User: What is the target?

Model: It is DD412_04660, a UPF0102 protein from Alphaproteobacteria, or possibly one domain of it. Every structure and effect here comes from computational prediction, with no lab measurement behind it.

User: I have the target and a 69-residue minibinder. Where is the site?

Target: MAISNLKTKQKYEQKGRFAERWAALFLQLKGYKILKRRYQNPLGEIDLILQKGRSIIFCEVKARRSLKTGLEAFSPHQQRRITNGARHFQTRHPAFQSYDYRFDYLIVYGWRCHHLKNAWQ

Starting binder: MTERERREARDRVLEFILLAVRLSDDEYDGVTEADVERALARLTDEDVVFLLDMMEAVYEAHQRERRRQ

Computed backbone of the complex, before any changes:
């Protein structure tokens, strides 16, 4: 066993944020701009806030073993918390106030992404 | 690390990224899971660190461009 392998594994596991970084790269290559990562607000945390054209997209990223378990991980409670955080973002960023707001879900399983646009409102 | 070795590492990482993104693309079907697994198997631990660094560098460059605008 090499120490580099242990450090790499720890780095990977410490990065519960690995999926968010991979999702961010995936979305950037598809033409989205990343406005915020891990947006902290009094109402919770939003994984990614994106822009494409005149749309602001609030994206929840889920890392799961399969697409099916990722789809089953939908949570109305989480969706409400993200929706409330989006209102917080809107009040703090008046330049974007007239933009369309969209809520997306992105499932990361292995190295694959499944992007659900307009996943909730 | 020589220039050739650095270029080869970059090429391995970029190939993996492009294959993985194309596998995930609903509108493209020229890439199989086996293709991505083969590309992943070529990555060393150092290549994975480089991939993580590249992902951060892309993010930071995008943020710098936004601030200028």
């Amino acid at each position: 066993m090499a120490i580099s392998n242990l450090k790499t594994k720890q780095k990977y596991e410490q990065k519960g944020r690995f999926a968010e970084r991979w999702a961010a790269l995936f979305l950037q290559l598809k033409g989205y701009k990343i406005l915020k990562r891990r947006y902290q607000n009094p109402l919770g945390e939003i994984d990614l806030i994106l822009q494409k054209g005149r749309s602001i997209i609030f994206c929840e990223v889920k890392a799961r073993r399969s697409l099916k378990t990722g789809l089953e991980a939908f949570s109305p409670h989480q969706q409400r918390r993200i929706t409330n955080g989006a209102r917080h973002f809107q009040t703090r960023h008046p330049a974007f106030q007239s933009y369309d707001y969209r809520f997306d879900y992105l499932i990361v399983y292995g190295w694959r992404c499944h992007h659900l646009k307009n996943a909730w409102q | 690390m020589t220039e050739r070795e650095r270029r080869e590492a970059r090429d391995r990482v970029l190939e993996f990224i492009l294959l993985a993104v194309r596998l995930s693309d609903d509108e493209y079907d020229g890439v199989t899971e086996a293709d991505v697994e083969r590309a992943l198997a070529r990555l060393t631990d150092e290549d994975v660190v480089f991939l993580l660094d590249m992902m951060e560098a892309v993010y930071e460059a995008h943020q710098r461009e936004r601030r200028r605008q």

Model: It spans a target helix bearing F18, R21, W22, L25 and F26, a neighbouring stretch around R37, and W111, R112 and C113. The binder meets it mainly with helices 1 and 3. Each variant is compared with the parent, the best design so far.

User: Hypothetically, would E60R+Q69P make binding worse or better?

Model: Far better, as predicted, so this becomes the parent. The contacts don't explain why. In binder helix 3, E60 has no steady partner, while R60 lies near target R21, a pairing that should repel. In the tail, P69 gives up Q69's faint touch on target K33, and binder R66 leaves target L35.

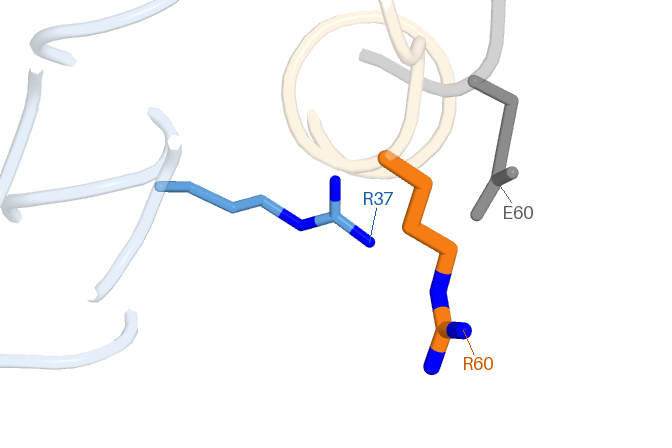
E60R near target R37, with the old binder laid onto the new pose; old side chains are gray, new ones orange and target residues blue. In every panel, a dashed line is a polar contact in that particular model; the description keeps to bonds found in a majority of the models.

User: What's the likely effect of E56K+R66E?

Model: Likely a large loss in binding, and the variant cannot be placed reliably on the target. E56, in helix 3, forms a salt bridge with target R21, and lysine would turn that attraction into repulsion. That makes it the likelier cause, since tail residue R66 has no steady partner in this parent.

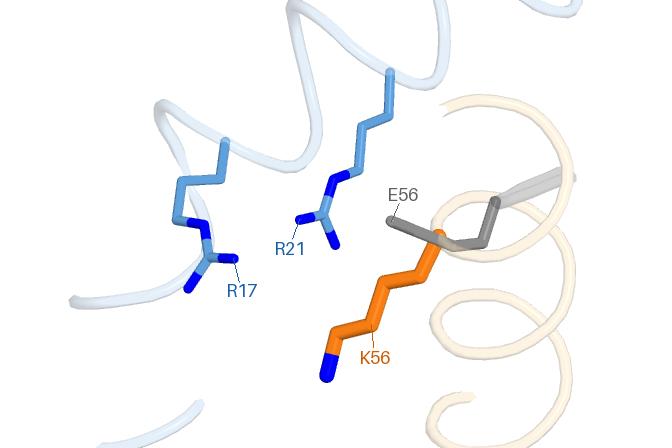
E56K with target R17 and R21.

User: Does Y59K+R68Q reduce affinity?

Model: Yes, predicted affinity falls sharply, and no dependable binding arrangement emerges. Y59, in helix 3, hydrogen-bonds to target E20 and rests against R21, A24 and R37. Lysine lacks the ring and brings a positive charge between arginines, which probably matters more than replacing R68, a tail residue with no lasting contact.

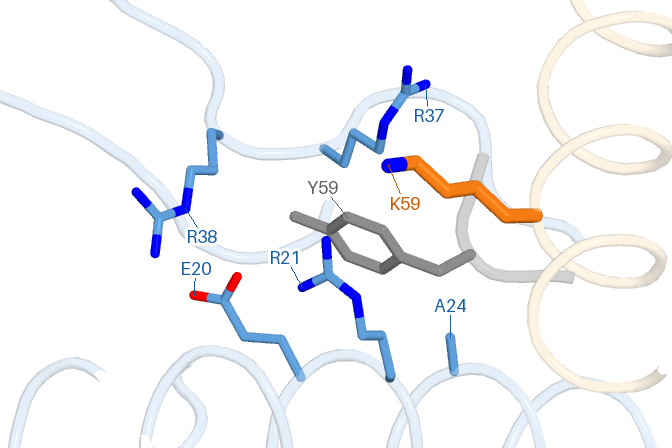
Y59K laid onto the parent's pose, with target E20, R21, A24, R37 and R38.

User: Suppose someone swapped in L23F+S24A. Would that be an upgrade?

Model: No, a major predicted downgrade, with the binder's placement left uncertain. In helix 1, L23 leans on target R112, while S24 fits against F26 and C113 and hydrogen-bonds to the C113 backbone. Alanine has no hydroxyl to offer, and phenylalanine may crowd R112. Either could be responsible.

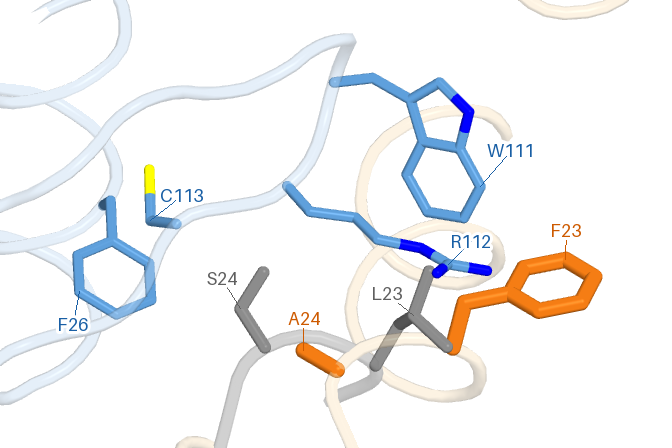
L23F+S24A with target F26, W111, R112 and C113.

User: Would you expect L52F to destabilise the complex?

Model: No, the complex is likely stabilised, and this becomes the parent. Both side chains at this helix 3 position meet target F18, but an aromatic ring plausibly offers it a broader nonpolar surface. Further along, binder Y59 and A61 gain backbone hydrogen bonds to target R37, suggesting the helix also settles differently.

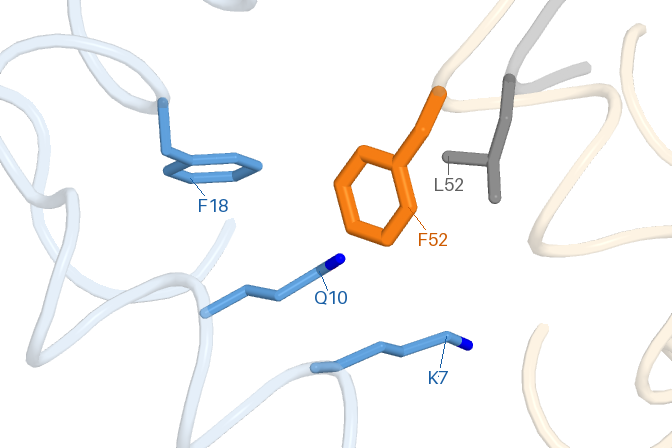
L52F with target K7, Q10 and F18.

User: If I introduce Y59R+H62R, what happens to binding?

Model: Predicted binding decreases greatly, with no trustworthy fit. Y59 again loses the ring that lies against target R21 and R37 and the hydroxyl suited to E20. H62, in the tail, only grazes R37. Both replacements add positive charge near target arginines, so repulsion may compound the loss of the ring.

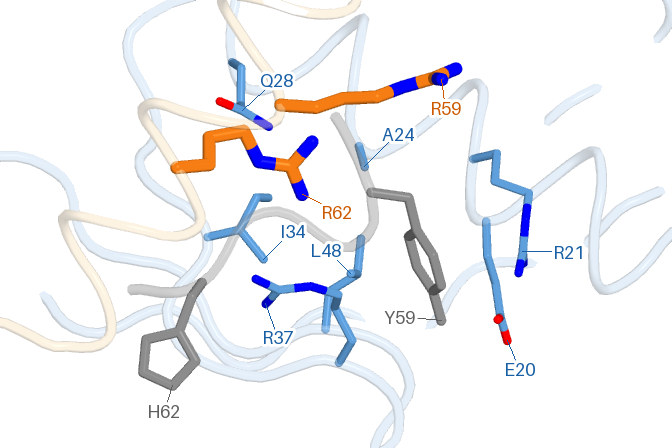
Y59R+H62R laid onto the parent's pose, with target residues including E20, R21 and R37.

User: Would V48A make this binder worse or better?

Model: Far worse, by prediction, and the local contacts don't explain it. V48, in helix 3, has no steady target partner here, whereas A48 touches target N5. However, binder Y59 and A61 lose their backbone hydrogen bonds to target R37. Perhaps valine's bulk helps position the helix.

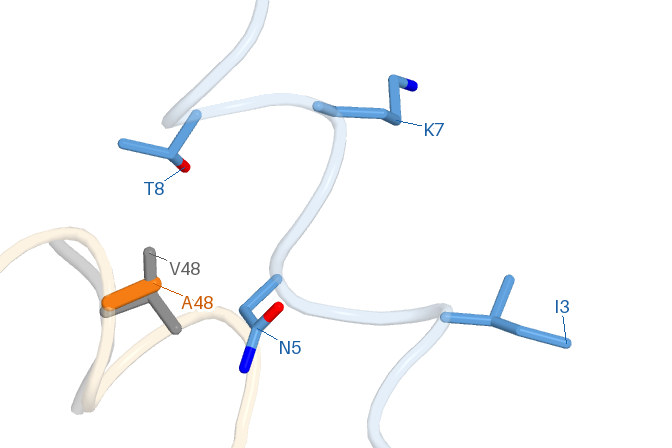
V48A with target I3, N5, K7 and T8.

User: What effect is Q63F+E65L likely to have?

Model: Likely no real change, so the parent stays. In the tail, F63 keeps Q63's contact with target K33, adds L35 and pairs its backbone with I34. L65 reaches target L35, K36, F89, H93 and F96, where E65 has no steady partner. Meanwhile, binder A61 loses its bond to target R37, and binder R60 approaches that same positive residue. These costs may offset the extra contact.

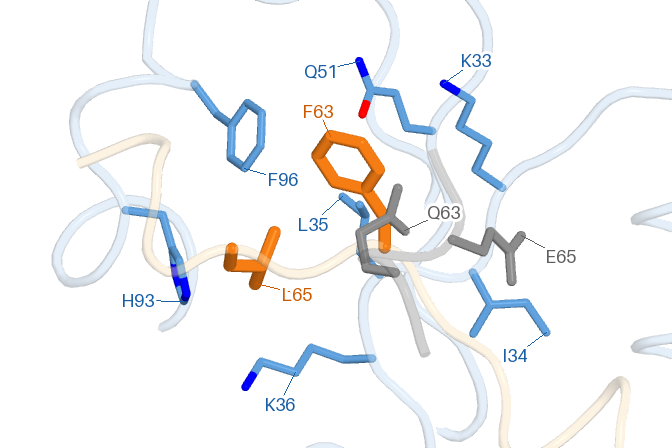
Q63F+E65L, with the old binder laid onto the new pose, beside target residues including K33, L35, H93 and F96.

User: Does F52Y+Y59F lower affinity?

Model: Yes, computed affinity drops steeply. One hydroxyl is added and another removed. Y52 keeps target F18 and reaches K9 and Y12. F59 still lies against target R21 and R37, but the hydrogen bond to E20 disappears, as do the binder's backbone bonds to R37. Losing the E20 bond is a plausible cause, though a polar group at 52 could also cost something.

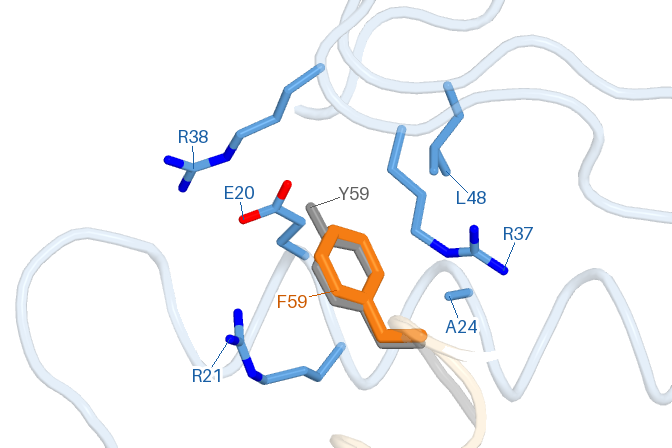
Y59F with target E20, R21, A24, R37, R38 and L48.

User: Would swapping in F16Y+T44V be an upgrade?

Model: No, a large predicted downgrade, leaving the complex poorly defined. F16, in helix 1, sits against target W111, and tyrosine may push a hydroxyl into that nonpolar contact. T44 has no steady target contact, but it lies in the loop before helix 3, where its hydroxyl could cap the helix. Valine cannot do that, so the cause stays open.

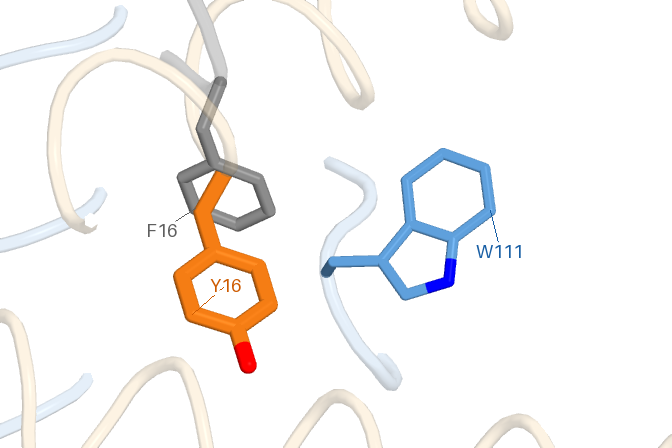
F16Y with target W111.

User: Would you expect E56Y to destabilise the complex?

Model: Yes, it is likely strongly destabilised, and no reliable arrangement is found. This single replacement removes the salt bridge to target R21 without reversing the charge. Together with the lysine variant, it suggests that the acid itself is valuable here.

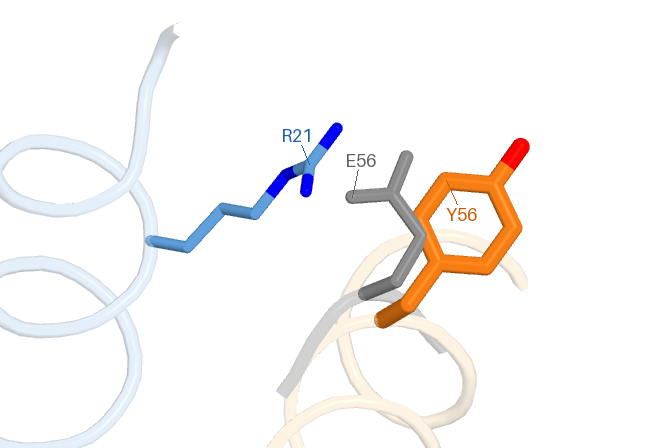
E56Y with target R21.

User: What happens to binding with S24N+M55V?

Model: It is predicted to decrease heavily, with the docking left in doubt. Asparagine can hydrogen-bond, but may be too large for S24's spot beside target F26 and C113. M55, in helix 3, stretches across target F18, R21 and W22. Valine is shorter and less suited to helices, so it may leave a gap. The two effects cannot be separated.

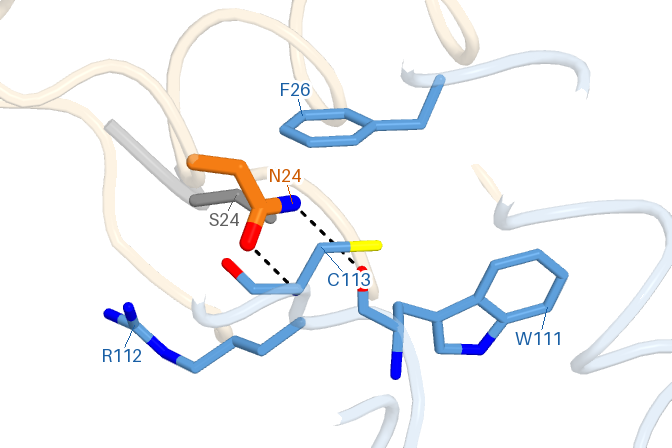
S24N with target F26, W111, R112 and C113.

User: Hypothetically, is binding worse or better with A61G+E65L?

Model: Better, in the prediction, and this becomes the parent. At the start of the tail, A61's backbone bond to target R37 gives way to a light touch from G61. Neither E65 nor L65 has a steady partner in this comparison. The gains appear elsewhere, with binder L40 meeting target W111 and binder V58 meeting target Q28. Glycine's flexibility may allow this adjustment, but neither replacement is tested alone.

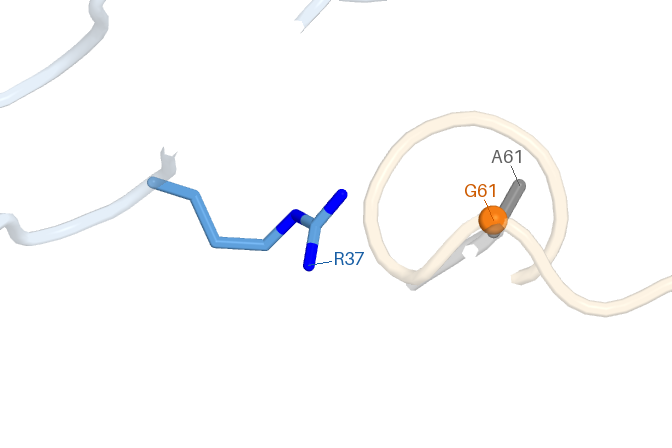
A61G with target R37.

User: What's the likely effect of M54I+Q63F?

Model: Likely a gain in binding, making this the parent. Position 54 in helix 3 and position 63 in the tail lack steady target contacts both before and after. Binder R64 newly meets target Q28, so the benefit may come indirectly through the binder's shape. The contacts say little more.

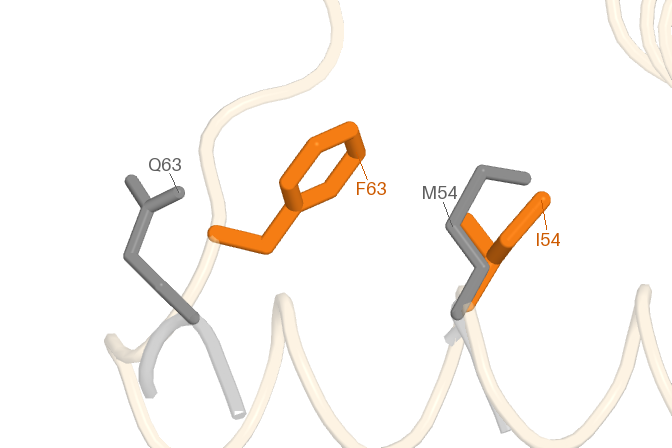
M54I+Q63F, with the old binder laid onto the new pose and no target residue close enough to be drawn.

User: Does E15R+V58A reduce affinity?

Model: Yes, modelled affinity decreases greatly, and the binder finds no convincing position. V58, in helix 3, touches target L25 and Q28, and alanine offers them less surface. E15, in helix 1, has no steady target partner, but reversing its charge could disturb the binder or repel this positively charged site.

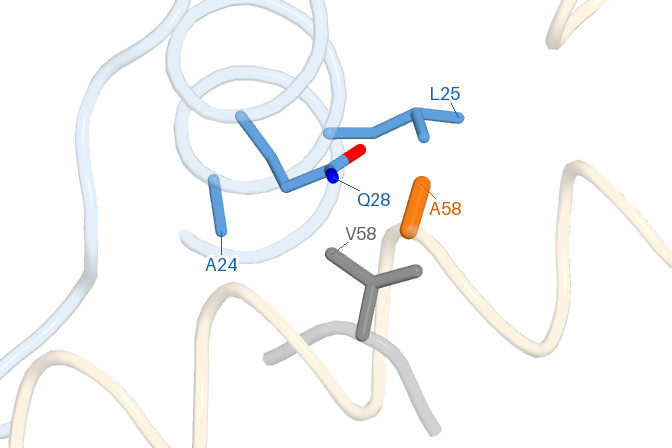
V58A laid onto the parent's pose, with target A24, L25 and Q28.

User: Suppose I swap in F52L+V58A. Is that an upgrade?

Model: No, a predicted downgrade. In this parent, F52 nestles among target T8, K9, Y12, F18 and W111, whereas L52 only brushes F18. A58 keeps target L25 and makes a backbone hydrogen bond to Q28, but binder L51 loses target W111 and the tail's contacts rearrange. The result agrees with the earlier gain from L52F, although V58A may contribute.

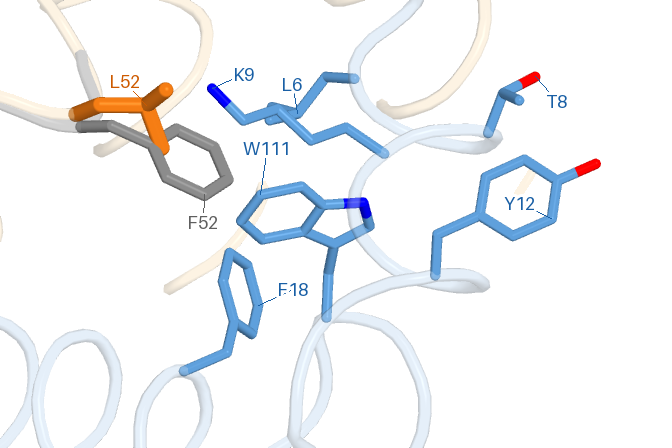
F52L with target L6, T8, K9, Y12, F18 and W111.

User: Would you expect R22A+I54Y to destabilise the complex?

Model: Yes, it is likely greatly destabilised, with no well-defined fit. Neither R22 in helix 1 nor I54 in helix 3 steadily touches the target, so the contacts offer no explanation. A bulky tyrosine or the missing arginine might upset the binder's own structure.

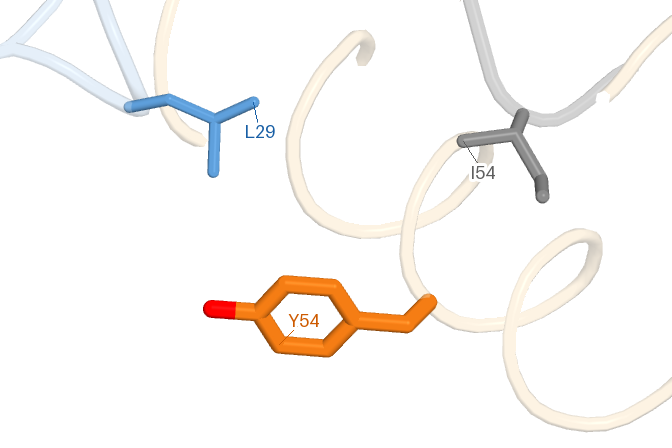
I54Y laid onto the parent's pose, with target L29.

User: Which design comes out best overall?

Model: The one carrying L52F+M54I+E60R+A61G+Q63F+E65L+Q69P. It is predicted to bind far better than the start, and its interface is modelled with confidence.

Final binder: MTERERREARDRVLEFILLAVRLSDDEYDGVTEADVERALARLTDEDVVFLFDIMEAVYRGHFRLRRRP

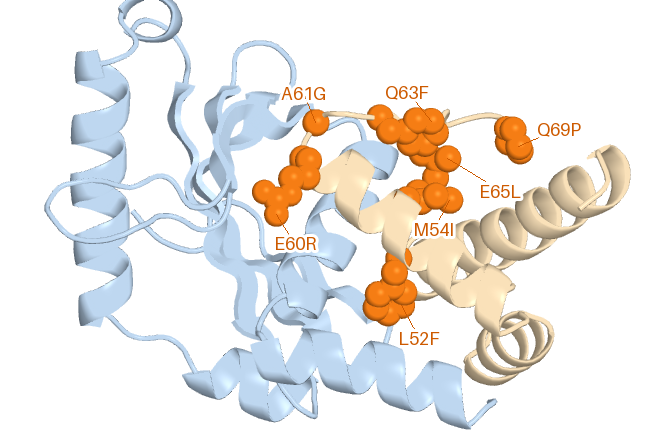
The whole final complex, with the target pale blue, the binder pale orange and side chains that differ from the start as orange spheres.

User: What does this target want from a binder?

Model: The predictions favor a nonpolar centre with well-placed polar partners around it. In helix 3, single replacements give the clearest evidence: phenylalanine at 52 against target F18, glutamate at 56 for target R21, and valine over alanine at 48. Paired replacements support tyrosine at 59, with its ring by target R21 and R37 and its hydroxyl at E20, along with long, flexible M55 by target W22 and V58 by target L25.

In helix 1, the favored design keeps F16 on target W111, L23 on R112 and a small serine at 24 for the C113 backbone. I17, A20 and V21 cover target L25, W22 and F26. Binder D25 and E33 form salt bridges with target K30 and R112, though none of these five positions is varied.

The predictions argue against removing the acid at 56, putting a positive charge at 59, or shrinking the nonpolar side chains of helix 3. Charge alone is an incomplete guide, since R60 is retained near target R21. Extra tail contacts need not improve predicted binding, and residues with no steady target contact can still matter.